Reading the interface between a minibinder and VapC

The starting design is a 78-residue helical minibinder set against the bacterial tRNA(fMet)-specific endonuclease VapC. All structures and outcomes here are computed, and none has been confirmed by experiment.

Target sequence: MRVFDASSIIYGWDNYPIQMFPRLWLWLEDEIAAGRVGIPEVAYDEVGHMSPDCHAWLKAAHVQVIDITEATLQAASAIKDMLGVQADAYHADGVDENDLLVIACASVHGHELVSDEKEQPVLPQNKKRYKIPAVCKQPGVMVPCANFLGYLKASNAVF

Starting binder sequence: MSINEDNVTLEELMDYVRELAGDRGIFDPAQGAEFKRLFRVYLSKYLDSDRYVNALMERARRADGTYDVLGLLERFAR

Computed backbone of the complex, before any changes:
């Protein structure tokens, strides 16, 4: 299964509008119906706040919303500790609490994550500035991560 | 069954809810407020943001202002 964060699905919605790319969204609807695409609960809610029309489409398509479990919380806490984030002291340039839950959700279920947060080929000195793709590559996380276009290219689908 | 507030567990929260509201697991607003406090203590072992607790309680909130707290906890147990 591939799970989307808010950045990736909103990127697709904004840059490949359904009115111009109807076959892409029909294909994605089929992927959802087959159970190959899901969205973590916190990312689904975030889409609702940032892009209400995208959220309405996901709801009408019956996207699998993946619940936060105790295992997810434990994994998120371990990632938070690895990054050195204490209490609510997230760095503005790095992952926040929702991002930790999204990464942890993919990790505990063995899913691949789709995110359009910025790649960091050269890692910051401060781990608190790691973004989603960098965190996914860390030892003990090892979540496969691609952006929206990377997801489409890997599908070999033709629209 | 009493909750050990020094170490709130998911099982203790589920037992607490069933003791007060039975198998239906629906709390009135006053019960919901106390549950939220205990649930926050449980979540604080993992996360430090009140924002997540507030979002979860709002998702558990029913149209009549009561809370489906057992349904909330059952999702966590899966």
């Amino acid at each position: 299964m591939r799970v989307f964060d808010a950045s990736s699905i909103i990127y697709g919605w904004d840059n490949y509008p359904i009115q111009m790319f109807p076959r892409l969204w029909l294909w994605l609807e089929d992927e959802i119906a087959a159970g190959r695409v899901g969205i973590p609960e916190v990312a689904y809610d975030e889409v609702g706040h940032m892009s209400p029309d995208c959220h309405a489409w996901l709801k009408a398509a019956h996207v699998q919303v993946i619940d936060i479990t105790e295992a997810t919380l434990q994994a998120a806490s371990a990632i938070k500790d690895m990054l050195g984030v204490q209490a609510d002291a997230y760095h503005a340039d790095g992952v926040d609490e929702n991002d930790l839950l999204v990464i942890a959700c993919a990790s505990v279920h063995g899913h691949e994550l789709v995110s359009d947060e910025k790649e960091q080929p050269v890692l910051p000195q401060n781990k608190k500035r790691y973004k989603i793709p960098a965190v996914c590559k860390q030892p003990g996380v090892m979540v496969p991560c691609a952006n929206f276009l990377g997801y489409l290219k890997a599908s070999n689908a033709v629209f | 069954m009493s909750i050990n507030e020094d170490n709130v567990t998911l099982e203790e929260l589920m037992d607490y809810v069933r003791e007060l509201a039975g198998d239906r697991g629906i709390f009135d607003p006053a019960q919901g407020a106390e549950f939220k406090r205990l649930f926050r203590v449980y979540l604080s072992k993992y996360l430090d943001s009140d924002r997540y607790v507030n979002a979860l309680m709002e998702r558990a909130r029913r149209a009549d202002g009561t809370y489906d707290v057992l349904g909330l906890l059952e999702r966590f147990a899966r």

From the binder's second helix, Y42 hydrogen-bonds to target E70 and Y46 lies along target L73, Q74 and S77. In the following loop, L47 rests against target L73, E97 and L101, D48 meets target A87, and S49 hydrogen-bonds to target E97. The third helix brings Y52 to target V42, I68 and L101, and R59 into a salt bridge with target E41. From the fourth, R75 touches target D67, while F76 meets target T69, E70 and L73.

Each candidate changes a binder residue in the template, the best design so far, and is compared with that template.

Binder Y52 sits against the nonpolar target residues V42, I68 and L101. To ask a basic question, what does Y52A do to predicted affinity?

Prediction: It reduces it. Alanine only grazes target E97 and L101. New contacts elsewhere, including a salt bridge from binder R51 to target D96, do not make up the difference. A methyl group is probably too small to cover the surface that the ring buries.

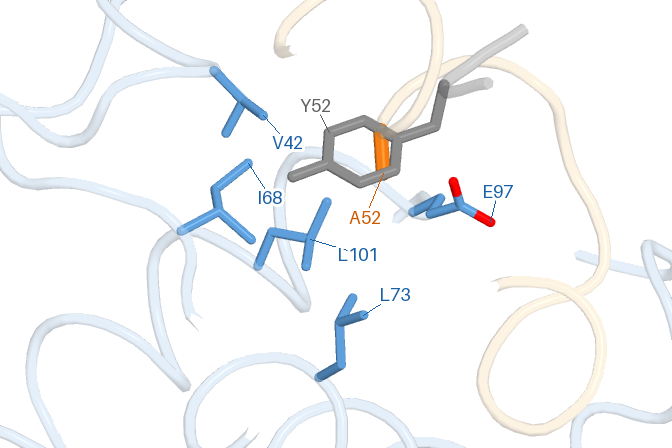
Y52A near target V42, I68, L73, E97 and L101, with the old side chain in gray, the new one in orange and target residues in blue. Here and below, any dashes link polar atoms that lie close in one sampled model; the text follows the consensus of the predictions, so the two can differ.

Y52F keeps the ring that meets target V42, I68 and L101 and removes its hydroxyl. Would that help or hurt the modelled interaction?

Prediction: It helps, and this candidate becomes the template. F52 lies against target E41, V42 and I68, and binder F76 now reaches I68 too. Taken with the alanine result, this suggests that the site favors a large nonpolar group and offers little in return for burying a hydroxyl.

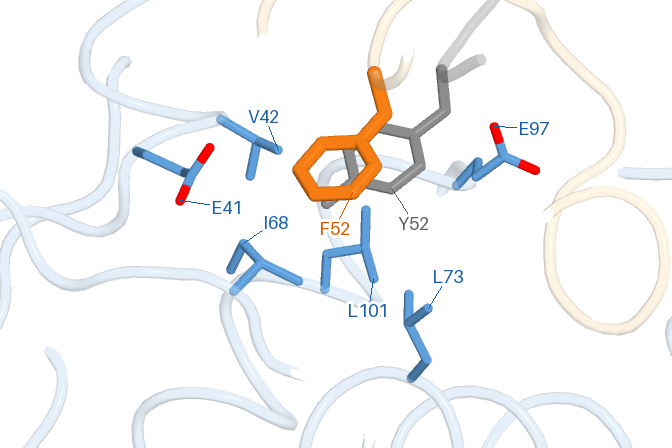
Y52F among target E41, V42, I68, L73, E97 and L101.

In this template, binder R59 forms salt bridges with target E41 and D67. Does R59Y retain, exceed or fall short of the template's predicted binding?

Prediction: It falls far short. Tyrosine finds no lasting partner on the target, and although binder R75 picks up E41, binder D48 loses its salt bridge to target K80. The likely cause is the removal of a positive charge from a position facing acidic side chains.

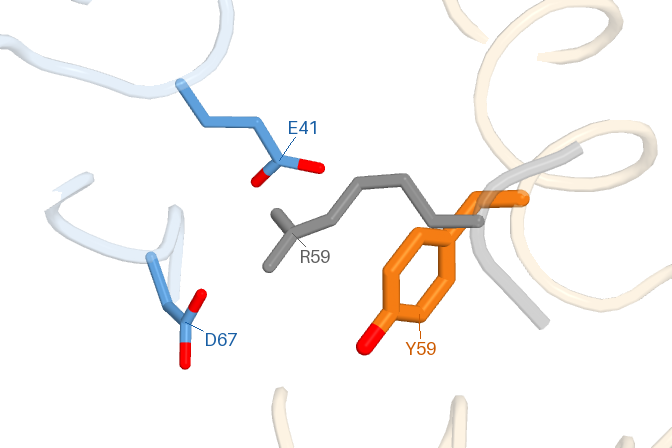
R59Y beside target E41 and D67.

Loop residue L47 of the binder nestles against target L73, E97 and L101. What does L47Y do to the expected affinity?

Prediction: It lowers it. Tyrosine keeps target L73 and L101 and reaches A76 and L100, but its binder neighbor D48 loses the salt bridge to target K80 and a backbone hydrogen bond to target E97. The bulkier ring seems to fit only by displacing the loop.

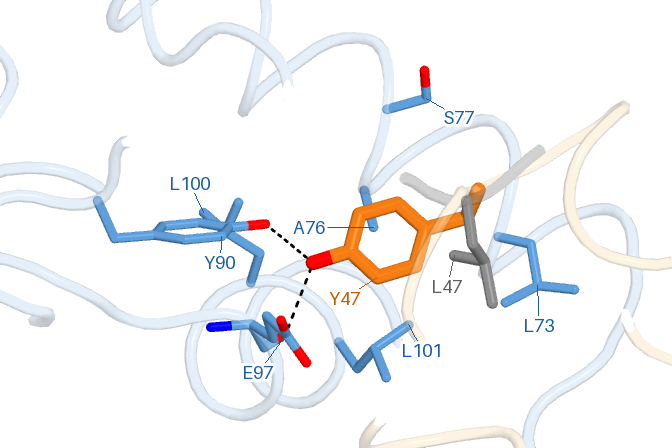
L47Y near target L73, A76, E97, L100 and L101, with the old binder laid onto the new pose.

N4, in a loop near the binder's amino terminus, has no persistent contact with the target. Would N4S help or hurt the computed interaction?

Prediction: Neither, really, so the template keeps N4. Serine also stays clear of the target, and binder F52 loses contact with target E41 at no evident cost. An exchange of small polar residues away from the interface presumably has little to act on.

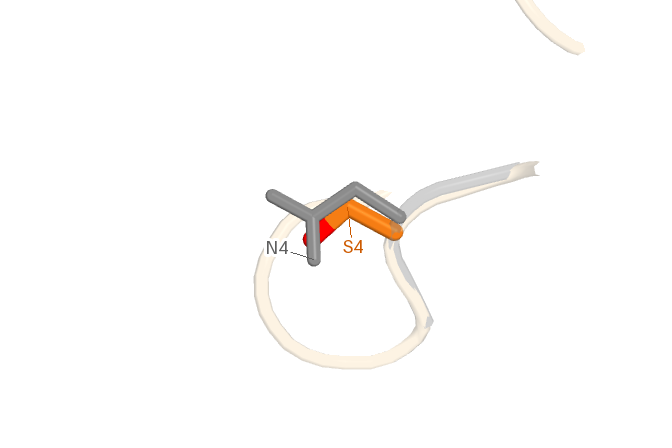
N4S, with no target residue close enough to be drawn.

L10, on the binder's first helix, leans against target E70. Does L10N match, beat or trail the template in predicted binding?

Prediction: It trails by a wide margin. Asparagine drops out of contact with the target, while binder Y46 gains a hydrogen bond to target E70. Leucine may provide nonpolar packing that positions this part of the binder, which a short polar amide would do poorly.

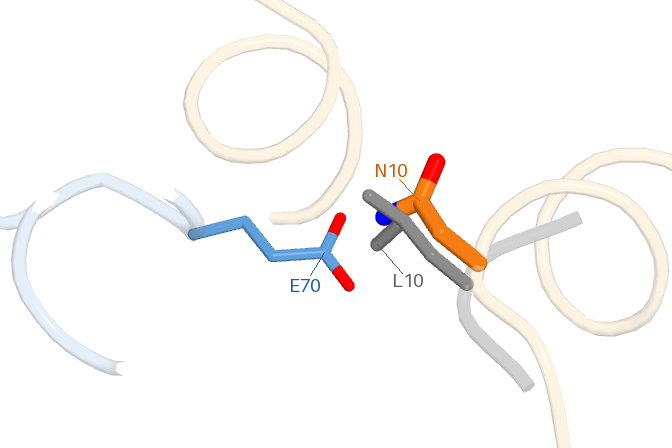
L10N beside target E70.

Binder R59 pairs with target E41 and D67, and R59K exchanges one positive side chain for another. What happens to predicted affinity?

Prediction: It stays about the same, and R59 remains. Lysine keeps the salt bridge to target E41 and takes D45 in place of D67. Set beside the tyrosine result, this suggests that positive charge matters more here than the exact set of acidic partners.

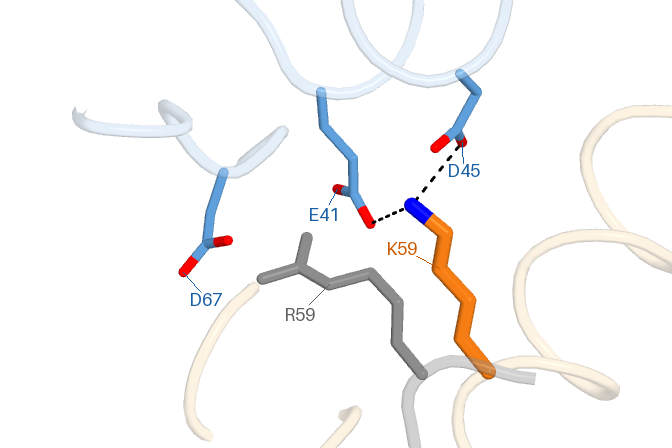
R59K with target E41, D45 and D67.

Binder D48 forms a salt bridge with target K80, touches A87 and D88, and makes a backbone hydrogen bond to E97, whose negative charge lies near its own. Would D48P help or hurt the modelled interaction?

Prediction: It hurts. Proline merely brushes target E97, and binder L47 slips off target L73. Proline restricts the backbone and has no amide hydrogen to donate, so it may distort the loop, though this candidate alone cannot separate that from the loss of aspartate.

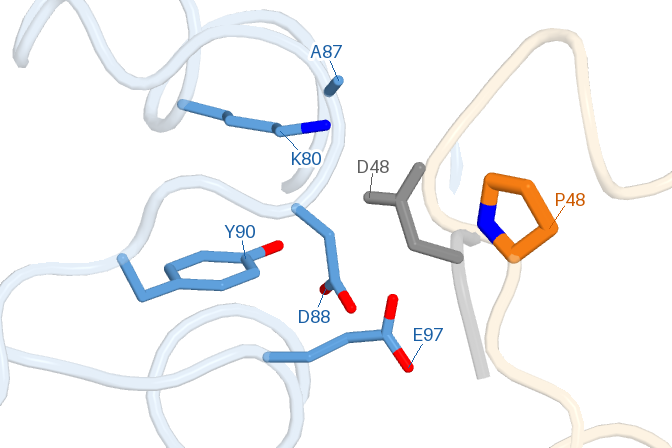
D48P near target K80, A87, D88, Y90 and E97.

Y46, on the binder's second helix, covers target L73 and Q74. Does Y46R retain, exceed or fall short of the template's expected binding?

Prediction: It falls well short. Arginine still touches target L73 and adds a salt bridge to E70 and a backbone hydrogen bond to S77, but binder D48 parts from target K80 and D88. The polar links apparently cannot replace a broad ring lying against the target helix.

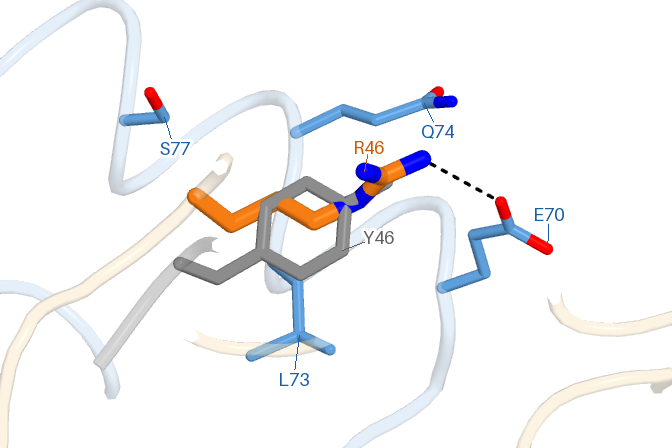
Y46R with target E70, L73, Q74 and S77.

L47R puts a positive charge where the binder's leucine meets target L73, E97 and L101. What does it do to computed affinity?

Prediction: It reduces it sharply. Arginine keeps those neighbors, forms a salt bridge with target E97 and hydrogen-bonds to N98, so the contacts alone do not explain the drop. One possibility is that stripping water from a charged group between the target's leucines costs more than the new bonds return.

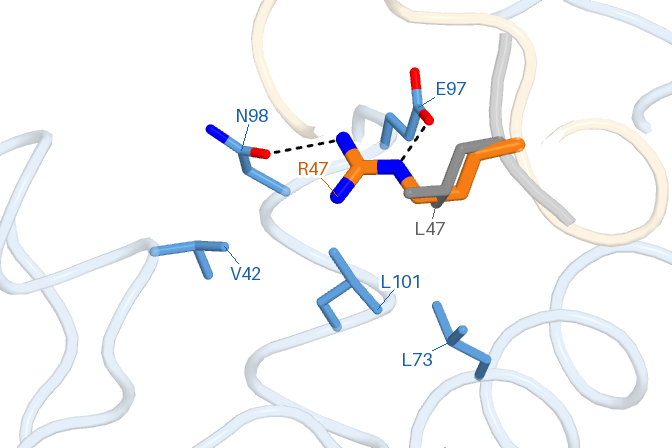
L47R among target V42, L73, E97, N98 and L101.

Binder L10 rests against the acidic target residue E70. Would L10R help or hurt the predicted interaction?

Prediction: It hurts. A salt bridge to target E70 does form, while binder F76 loses contact with target I68. With asparagine also disfavored, leucine's nonpolar character looks important. Arginine's long chain and charge pairing may explain why its penalty is the smaller one.

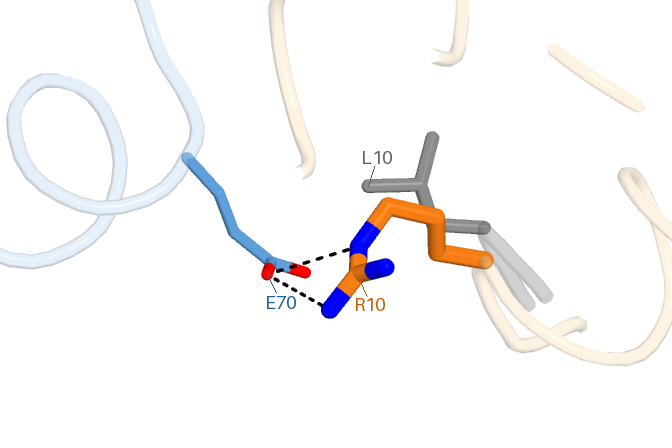
L10R beside target E70.

F76, on the binder's fourth helix, contacts target I68, T69, E70 and L73, and its backbone hydrogen-bonds to that of E70. Does F76L match, exceed or fall below the template's modelled binding?

Prediction: It exceeds it, and the template now carries Y52F/F76L. Leucine keeps only the T69 contact and the backbone bond, but binder L43, Y46 and F52 gain contacts with target L73, S77 and L101, respectively. A smaller side chain may let the rest of the binder settle more comfortably.

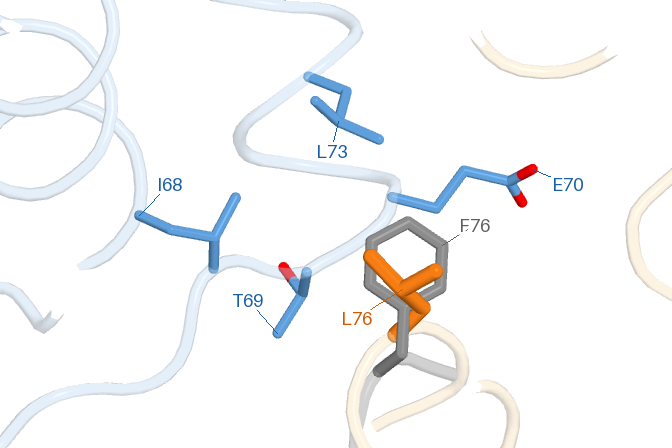
F76L with target I68, T69, E70 and L73.

With L76 in place, binder L47 still touches target L73, E97 and L101. What does L47Y do to predicted affinity in this setting?

Prediction: It lowers it greatly. The ring leaves the target's leucines for A76 and K80, hydrogen-bonding to target Y90 and the backbone of E97. Binder F52 loses target V42, and binder L43 loses target L73. Accommodating tyrosine seems to cost nonpolar packing well beyond the loop.

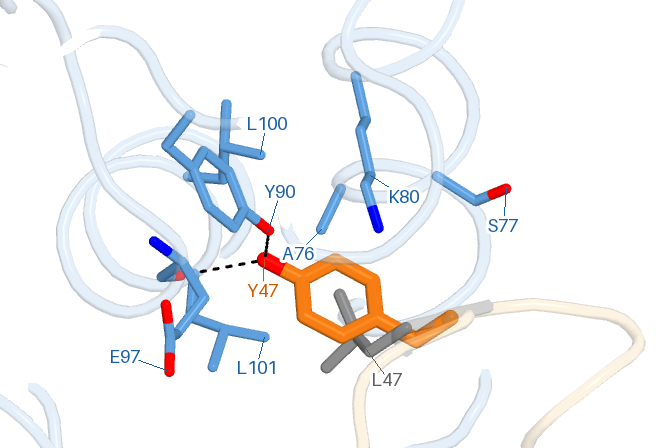
L47Y near target A76, K80, Y90, E97 and L101.

L56, on the binder's third helix, makes only glancing contact with target E41. Would L56Q help or hurt the computed interaction?

Prediction: It helps, making Y52F/F76L/L56Q the template. Glutamine hydrogen-bonds to target E41, and binder D48 regains its backbone bond to target E97, although the contacts gained with F76L recede. The likely benefit is that an amide can donate a hydrogen bond to a carboxylate, which leucine's side chain cannot.

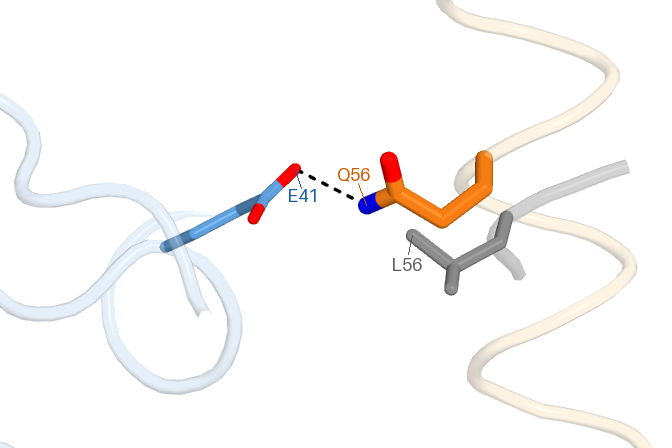
L56Q beside target E41.

In the template carrying Q56, binder L47 again lies against target L73, E97 and L101. Does L47Y here retain, exceed or fall short of the template's predicted binding?

Prediction: It falls far short. Tyrosine meets target A76, E97, L100 and L101 and hydrogen-bonds to the E97 backbone, but it leaves L73, and binder D48 loses its backbone bond to E97. A penalty across different templates suggests that the ring itself fits this position poorly.

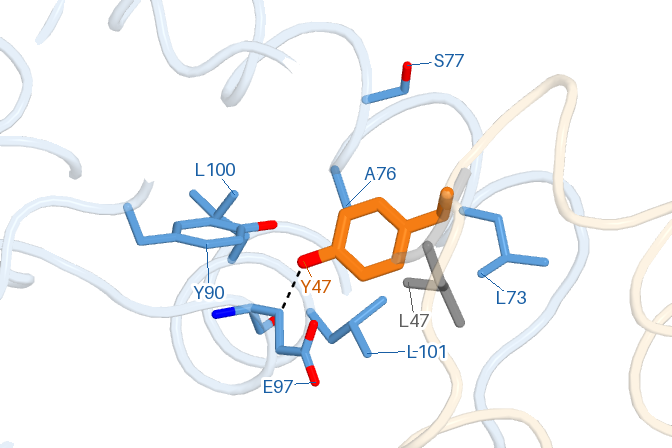
L47Y among target L73, A76, E97, L100 and L101.

Binder D48 contacts target K80, A87 and D88, with its backbone bonded to E97. What does removing the side chain through D48G do to expected affinity?

Prediction: It leaves it about where it is, and D48 stays. Glycine preserves the backbone bond to target E97, and binder S49 adds its own. The K80 salt bridge therefore looks dispensable, perhaps because repulsion from E97 offsets it. Proline's penalty more probably comes from its effect on the backbone.

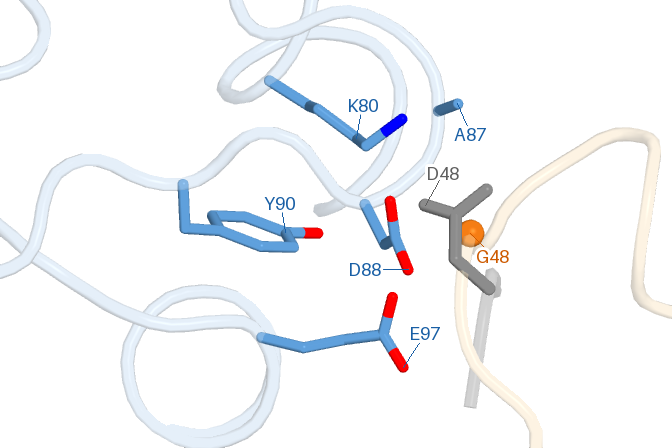
D48G near target K80, A87, D88, Y90 and E97.

R51, early in the binder's third helix, touches target N98. Would R51T help or hurt the modelled interaction?

Prediction: Neither to any real degree, and the template keeps R51. Threonine makes no sustained contact with the target, and the rest of the interface holds its arrangement. The contact with N98 probably contributes little.

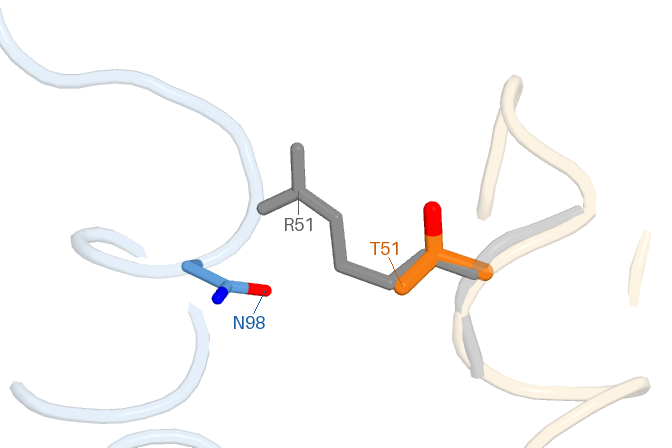
R51T beside target N98.

Y46Q places a neutral amide where the binder's ring lies along target L73 and Q74. Does this candidate equal, surpass or trail the template in computed binding?

Prediction: It trails. Glutamine keeps target L73 and gains a backbone hydrogen bond to S77, but loses Q74. Arginine gives up the same contact, which supports the inference that a flat aromatic surface suits this stretch of helix better than a flexible polar chain.

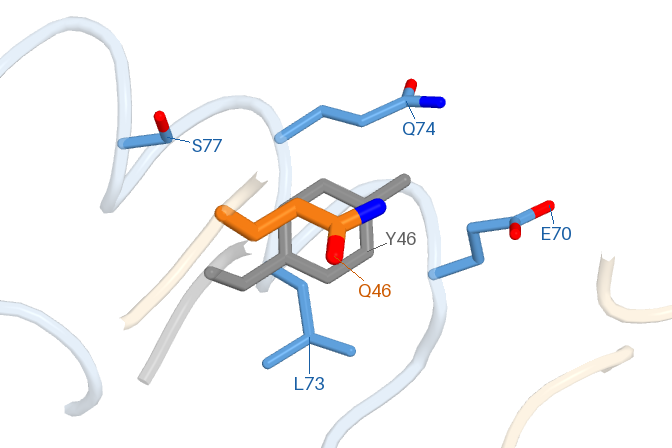
Y46Q with target E70, L73, Q74 and S77.

Binder L76 touches target T69 and shares a backbone hydrogen bond with E70. What does L76R do to predicted affinity?

Prediction: It leaves it essentially alone, so L76 stays. Arginine keeps the backbone bond and trades the T69 contact for a salt bridge to target E41 and a hydrogen bond to the I68 backbone. The position appears tolerant, perhaps because its backbone bond survives with each side chain tried.

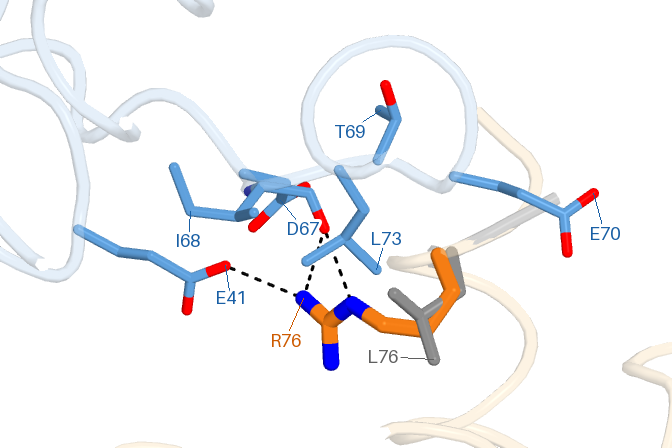
L76R near target E41, D67, I68, T69, E70 and L73.

The best design overall is Y52F/L56Q/F76L. Its predicted binding is far better than that of the starting design, and its interface is modelled with confidence.

Final binder sequence: MSINEDNVTLEELMDYVRELAGDRGIFDPAQGAEFKRLFRVYLSKYLDSDRFVNAQMERARRADGTYDVLGLLERLAR

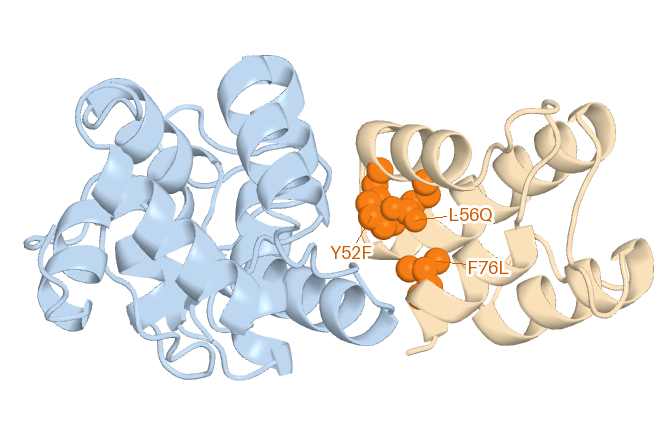
The whole final complex, with the target in pale blue, the binder in pale orange and the side chains that differ from the start as orange spheres.

So what does VapC want from a binder? The predictions favor well-fitted nonpolar side chains over target V42, I68, L73 and L101: phenylalanine at binder position 52, leucine at 47 and a tyrosine ring at 46, together with leucine at 10 beside target E70. Near the acidic target residues E41, D45 and D67, they favor arginine or lysine at binder position 59 and a hydrogen-bonding glutamine at 56. At binder position 76, leucine is preferred to phenylalanine and arginine does about as well as leucine, while positions 4 and 51 tolerate the changes tried and 48 accepts glycine.

In the binder, the predictions argue against shrinking 52 to alanine, putting tyrosine at 47 or 59, stiffening the loop with proline at 48, and replacing the side chains at 10, 46 or 47 with flexible polar or charged ones. At each of those three positions arginine makes a new salt bridge and still lowers predicted binding, so a nearby opposite charge is not reason enough to give up good packing.